Designing a minibinder against an anti-sigma factor antagonist

Let us begin with an isoleucine. It sits near the end of a helix in our target, an anti-sigma factor antagonist from Actinomycetota, and our 94-residue starting binder surrounds it with side chains from two helices. Every structure and effect here is a prediction, with no binding measurements behind it.

The target: MNPAPFEATAAKLDDGVRVIAIRGELDLSTAADLEAPLEDAVAAGDSSVLIDLTGCEFIDSTGIALIVRAWQRLDGADGNGRLVICCPNEQVRRVLEITGLNLSIPIHDSRDESLAALRS

The starting binder: MTEKERKRQTLLDQHAERMKLWRKILKEAKEAIENGTIEELKQARSDLNHMLFNVDMVIDGARSLEMPDFEQELKNYKKEVQEILRKVEEKLAQ

This is the structural model for those sequences.
Amino acid sequence: MNPAPFEATAAKLDDGVRVIAIRGELDLSTAADLEAPLEDAVAAGDSSVLIDLTGCEFIDSTGIALIVRAWQRLDGADGNGRLVICCPNEQVRRVLEITGLNLSIPIHDSRDESLAALRS
Amino acid sequence: MTEKERKRQTLLDQHAERMKLWRKILKEAKEAIENGTIEELKQARSDLNHMLFNVDMVIDGARSLEMPDFEQELKNYKKEVQEILRKVEEKLAQ
């Protein structure tokens, strides 16, 4: 039994921002649980999406690739929305920075800062 | 300007920014090989592996955007990173 089971949850806020929050380790075995709410956001055509990694303890290349693909469909050349990340964990943030994800996707230290960025 | 030209410039700009961190990481890895603790060597191994994953993605992007000089520059850089990673792994295996 894993000490901290993975969880991905999604909620749409009153102002239309979709928040997808994860807890635990994001890797090959858990990627599908994040992929589902991201696919829902893409299908809905959401204009503002927050991936909240506050509870994320670990991320590998599978998790990175999943987020990049979602960004491309929501915010990048294929999409018309905006995607931001909340990531207070320094080790996870270091991985995001090394892979250059922060160059395309704004990354903030808190949910409040992330929501402010989407609303500005 | 065409969409392809815009994507090419974005890829180059993002790479230039990414290289700032990557050069620091490579410097730190070289220092760890010389005089680093096991913890510093493990951090270097982790950082270098993440860099190699991403450099492959940038190489694929450069190829897709038909940027052969940049693609070759990236391949040469990848070889440099791989050699440093090999040395880090040798130190950790002692």

That isoleucine is the target's I98. The binder's first helix runs past it toward the target's L103, while the second reaches R94, V95, T99 and S61. Each candidate is compared with the template, meaning the best design so far, and every swap is in the binder.

Candidate 1. We start in the first helix with R18N, L21E and E28D. R18 grazes the target's I98, T99, G100 and L103, L21 rests against E97 and I98, and E28 brushes R94. Computed binding goes down sharply. No reliable complex emerges. A glutamate beside the target's E97 may be repelled, though three swaps share the blame.

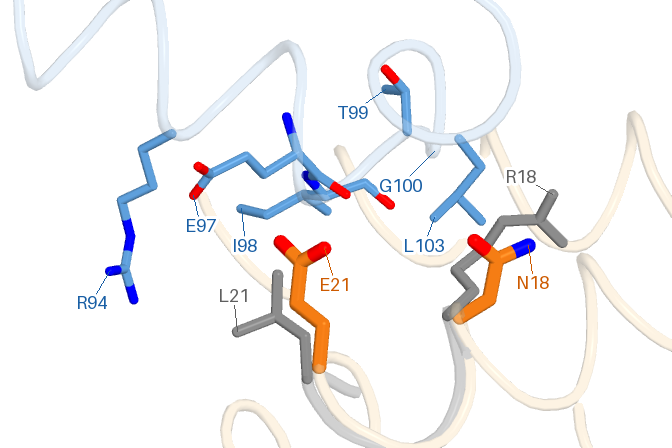
R18N and L21E, overlaid on the template's pose near R94, E97 to G100 and L103, with old side chains gray, new ones orange and target residues blue. Only one of the repeated predictions is pictured each time, with dashes for its possible hydrogen bonds; the text follows the consensus of the predictions, so the two can differ.

Candidate 2. R18V and E28K replace the same lightly touching arginine and the glutamate near the target's R94. The pair is computed to be unfavorable. The binder's placement becomes uncertain; perhaps valine lacks reach, or lysine repels R94.

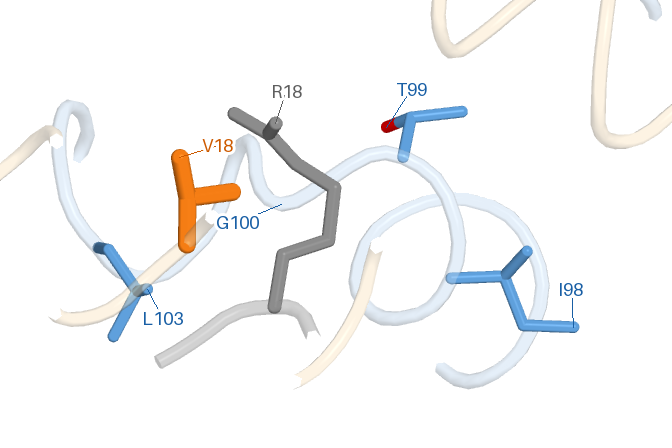
R18V beside the target's I98, T99, G100 and L103.

Candidate 3. M51F changes a second-helix methionine that leans on the target's I98. We expect a weaker binder. There is no dependable pose, and a rigid ring may not fit where a flexible chain did.

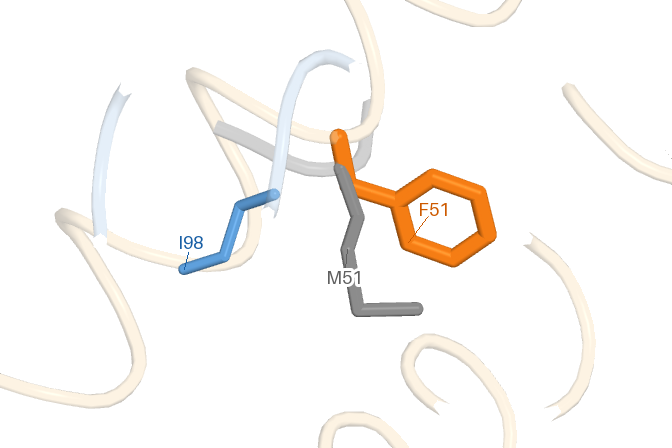
M51F next to the target's I98.

Candidate 4. Now take D47Y with H50Q. D47 forms a salt bridge with the target's R94 and touches I98, while H50 lies against V95 and I98. Computed binding falls. The docking is unresolved, plausibly because both a charge pair and a well-placed ring are removed.

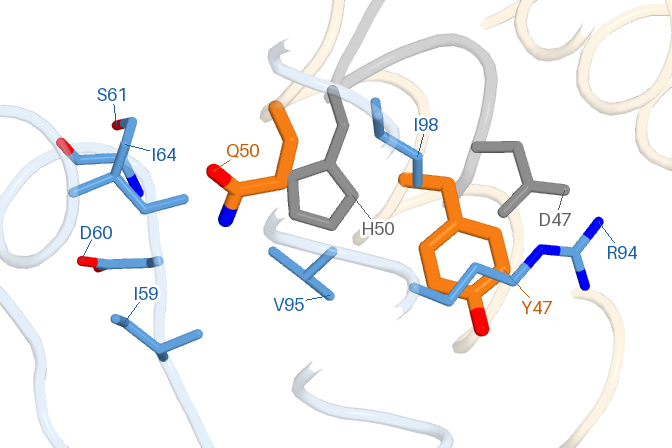
D47Y and H50Q with target residues including R94, V95 and I98.

Candidate 5. E28D and Q43D alter two peripheral residues: both skim the target's R94, and Q43 also skims Q91. This is computed to be strongly unfavorable. No trustworthy pose remains, and such light contacts do not explain so large a loss.

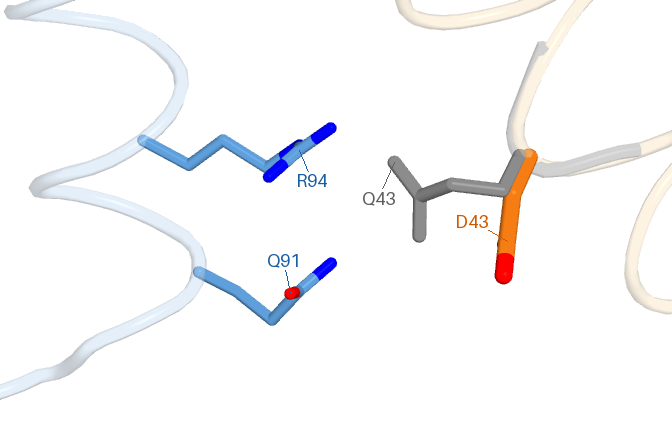
Q43D overlaid on the template's pose, near the target's Q91 and R94.

Candidate 6. Here is R18V alone, at the arginine skirting the target's I98 to G100 and L103. Computed binding goes down. The complex is again uncertain, so this swap does harm without E28K. Arginine's length or polar tip probably matters more than its faint contacts suggest.

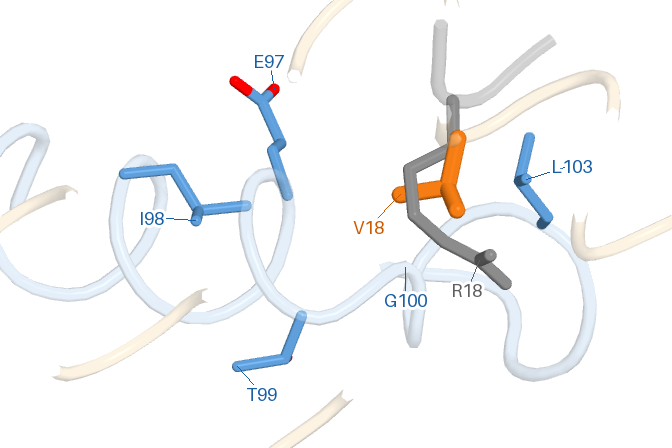
R18V with the target's E97 to G100 and L103.

Candidate 7. R18F offers that same patch a large aromatic ring in place of arginine. The result is expected to be a weaker binder. It finds no settled position. Bulk alone apparently cannot replace a flexible, charged hydrogen-bond donor.

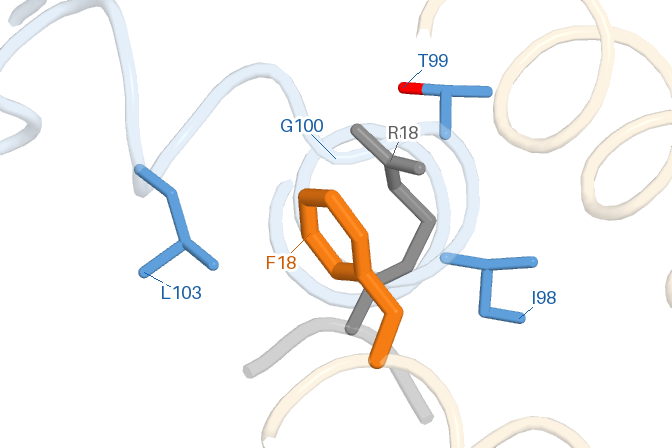
R18F facing the target's I98, T99, G100 and L103.

Candidate 8. N54F replaces a second-helix asparagine that touches the target's T99 and hydrogen-bonds to its backbone. Computed binding is essentially unchanged. F54 still contacts T99, but the hydrogen bond goes, as does the packing of the binder's M51 against I98. The ring's larger surface may offset those losses. We keep the template.

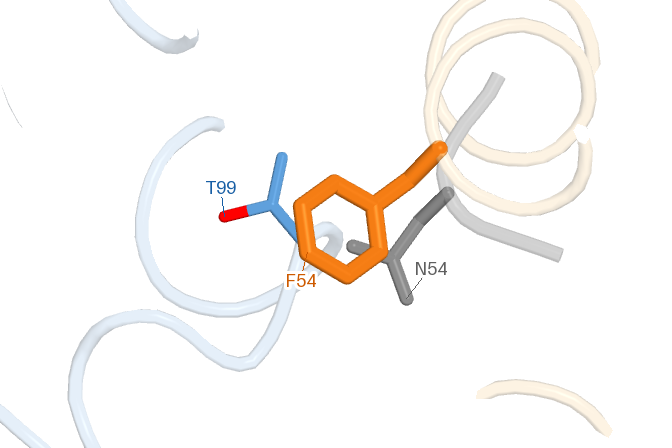
N54F at the target's T99.

Candidate 9. In the first helix, K7L changes a residue with no lasting target contact, and E17F changes one that lies against the target's L103. Computed binding drops steeply. No credible pose is found. Both swaps trade charge for hydrophobic surface, but the contacts leave the cause open.

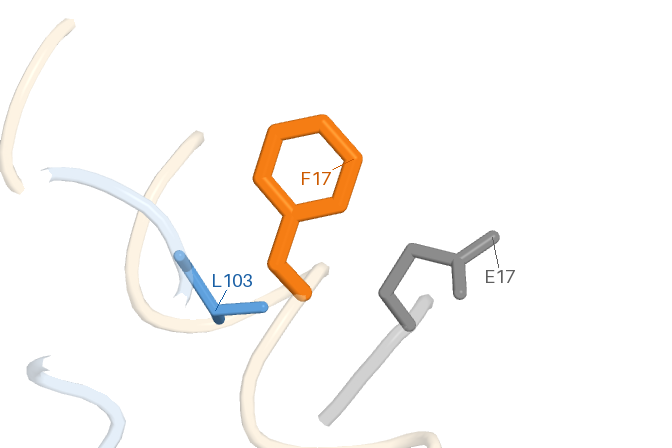
E17F near the target's L103.

Candidate 10. D47F stands alone, replacing the aspartate that pairs with the target's R94 and touches I98. The swap is computed to be unfavorable. The binder cannot be placed with confidence. As with tyrosine earlier, the lost salt bridge is a likely cause, although ring bulk could contribute.

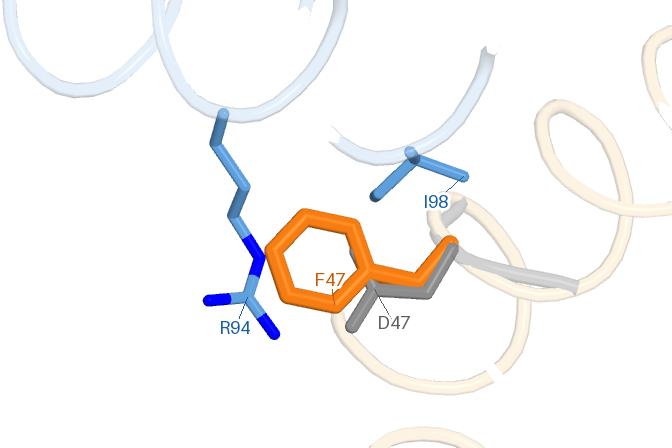
D47F overlaid on the template's pose, with the target's R94 and I98.

Candidate 11. A16K changes a residue without steady target contact, and M51A shortens the methionine resting on the target's I98. Computed binding goes up, and this becomes the template. K16 stays clear of the target, and A51 only grazes I98. The binder's H50 and F53 gain contact with T99, while W22 loses its hydrogen bond to the I98 backbone. The second helix may be settling differently, but neither swap can take sole credit.

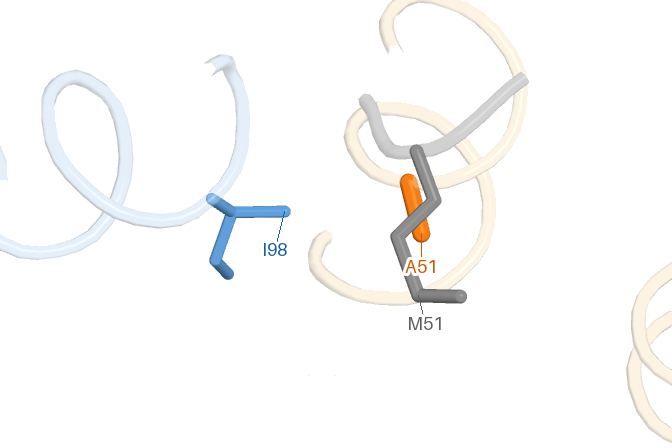
M51A beside the target's I98.

Candidate 12. Next come L21K and Q43F. L21 sits against the target's E97 and I98, and Q43 brushes R94. We expect a much weaker binder. Its pose is unreliable. Leucine 21 has now given way to either charge without success, suggesting that I98 prefers a nonpolar neighbor, though other swaps were present both times.

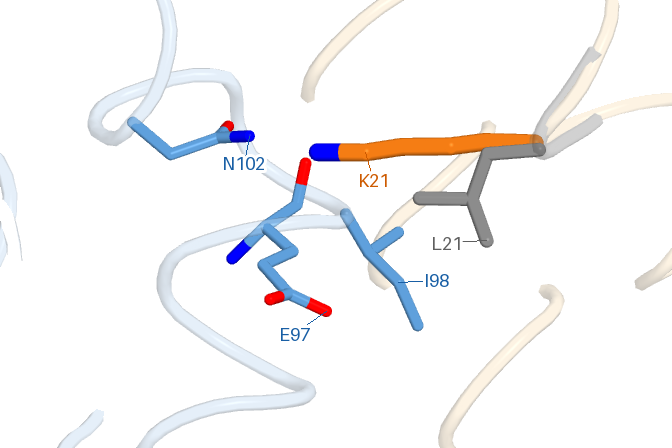
L21K overlaid on the template's pose, near the target's E97, I98 and N102.

Candidate 13. Consider Q14Y, A51L and F53M. Q14 touches the target's L103, A51 grazes I98, and F53 covers S61, I64 and T99. The set is computed to be unfavorable. Each new residue keeps those partners, and the binder's R18 even gains hydrogen bonds to the backbone of E97 and I98. The contacts do not account for the decline.

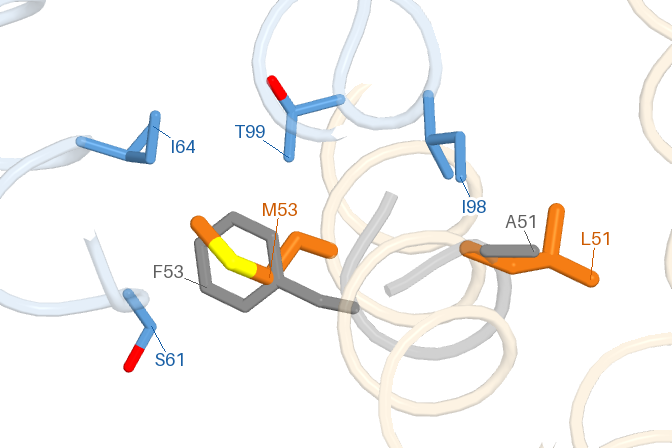
F53M and A51L with the target's S61, I64, I98 and T99.

Candidate 14. L21N, F53H and N54L span both helices. L21 meets the target's E97 and I98, F53 meets S61, I64 and T99, and N54 meets T99. Computed binding goes far down. No convincing complex forms, possibly because two hydrophobic contacts turn polar at once.

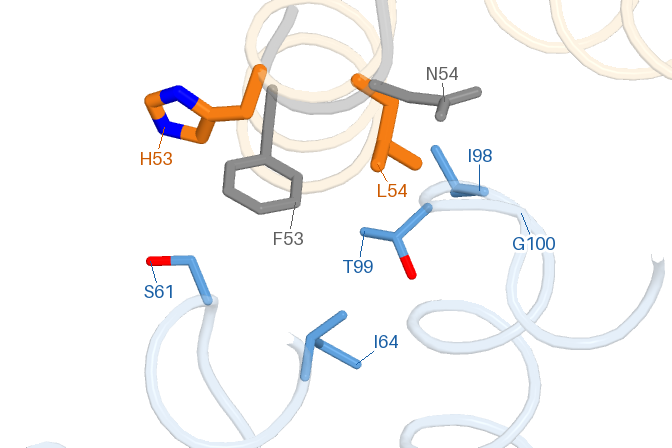
F53H and N54L overlaid on the template's pose, with the target's S61, I64 and I98 to G100.

Candidate 15. W22H replaces a first-helix tryptophan that, in the current template, only brushes the target's I98. This single swap is computed to be favorable, and we carry it forward. H22 hydrogen-bonds to the I98 backbone, restoring a link tryptophan made at the start. The smaller ring probably positions its donor nitrogen more easily.

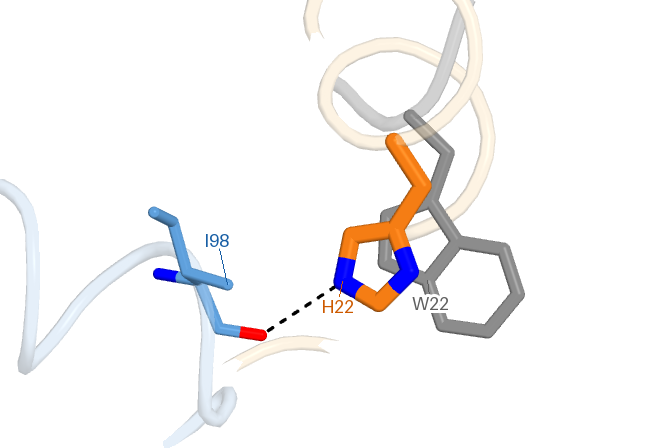
W22H at the target's I98.

Candidate 16. Take Q14T, E17Y and N54Q together. Q14 lies against the target's L103, E17 skims it, and N54 touches T99 and bonds to its backbone. The combination is computed to be highly unfavorable. The pose is in doubt. Altered reach at 14 or 54 could matter, as could a ring at 17, also present in candidate 9.

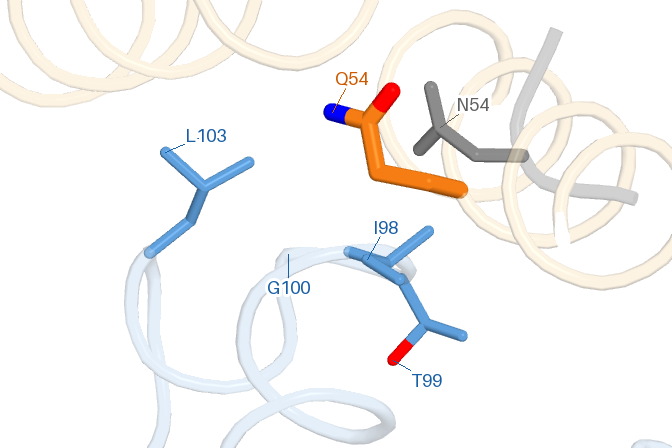
N54Q near the target's I98 to G100 and L103.

Candidate 17. A51I, V55A and V58K all lie in the second helix. A51 grazes the target's I98, and neither valine makes steady target contact. This is expected to be a stronger binder, and it becomes the template. I51 still only brushes I98, while A55 and K58 make no lasting contact. Elsewhere, the binder's Q14 gains a hydrogen bond to the L103 backbone, and R18 meets E97 and bonds to its backbone, although E28 loses a salt bridge that the previous template made with R94. The benefit seems indirect, perhaps through helix packing, and belongs to the three together.

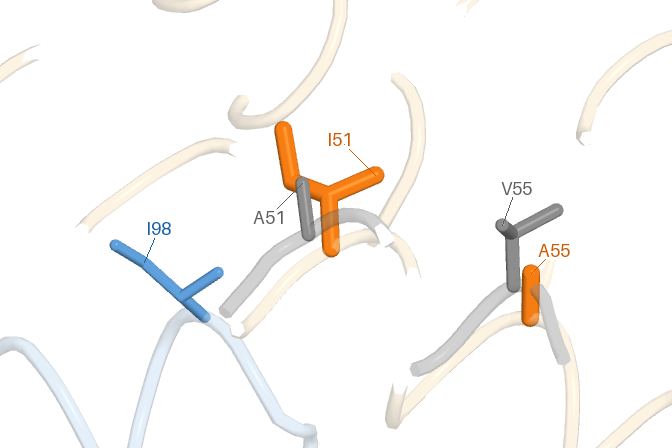
A51I and V55A with the target's I98.

That last template is the best design overall. It carries A16K, W22H, M51I, V55A and V58K, has a confidently predicted interface, and is expected to be a much stronger binder than the start.

The final binder: MTEKERKRQTLLDQHKERMKLHRKILKEAKEAIENGTIEELKQARSDLNHILFNADMKIDGARSLEMPDFEQELKNYKKEVQEILRKVEEKLAQ

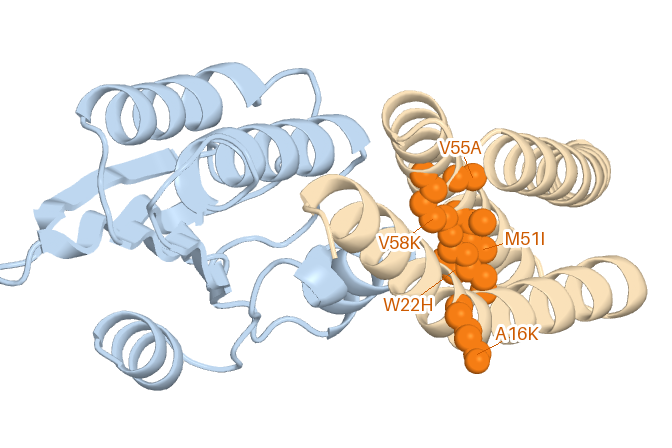
The final complex, with the target pale blue, the binder pale orange and side chains that differ from the start as orange spheres.

So what does this target want? The predictions favor nonpolar cover for its I98, supplied by the binder's L21 and I25, with the H50 ring spanning V95, I98 and T99. Further along, F53 covers the target's S61, I64, A65 and T99, and M57 reaches V68.

They also favor hydrogen-bond donors aimed at the target's backbone: H22 to I98, R18 to E97, Q14 to L103 and N54 to T99, although phenylalanine is tolerated at 54. At the edges, the binder's D47 supplies a negative charge for R94, while Q43 bonds to Q91, R18 to N102 and Q14 to S104.

Binder position 51 follows no simple size rule, since alanine and isoleucine both appear in improved designs. Single swaps argue against valine or phenylalanine at 18, and against phenylalanine at 47 or 51. With less certainty, because those swaps came in groups, the predictions also discourage polar or charged residues at 21 and aromatic rings at 17.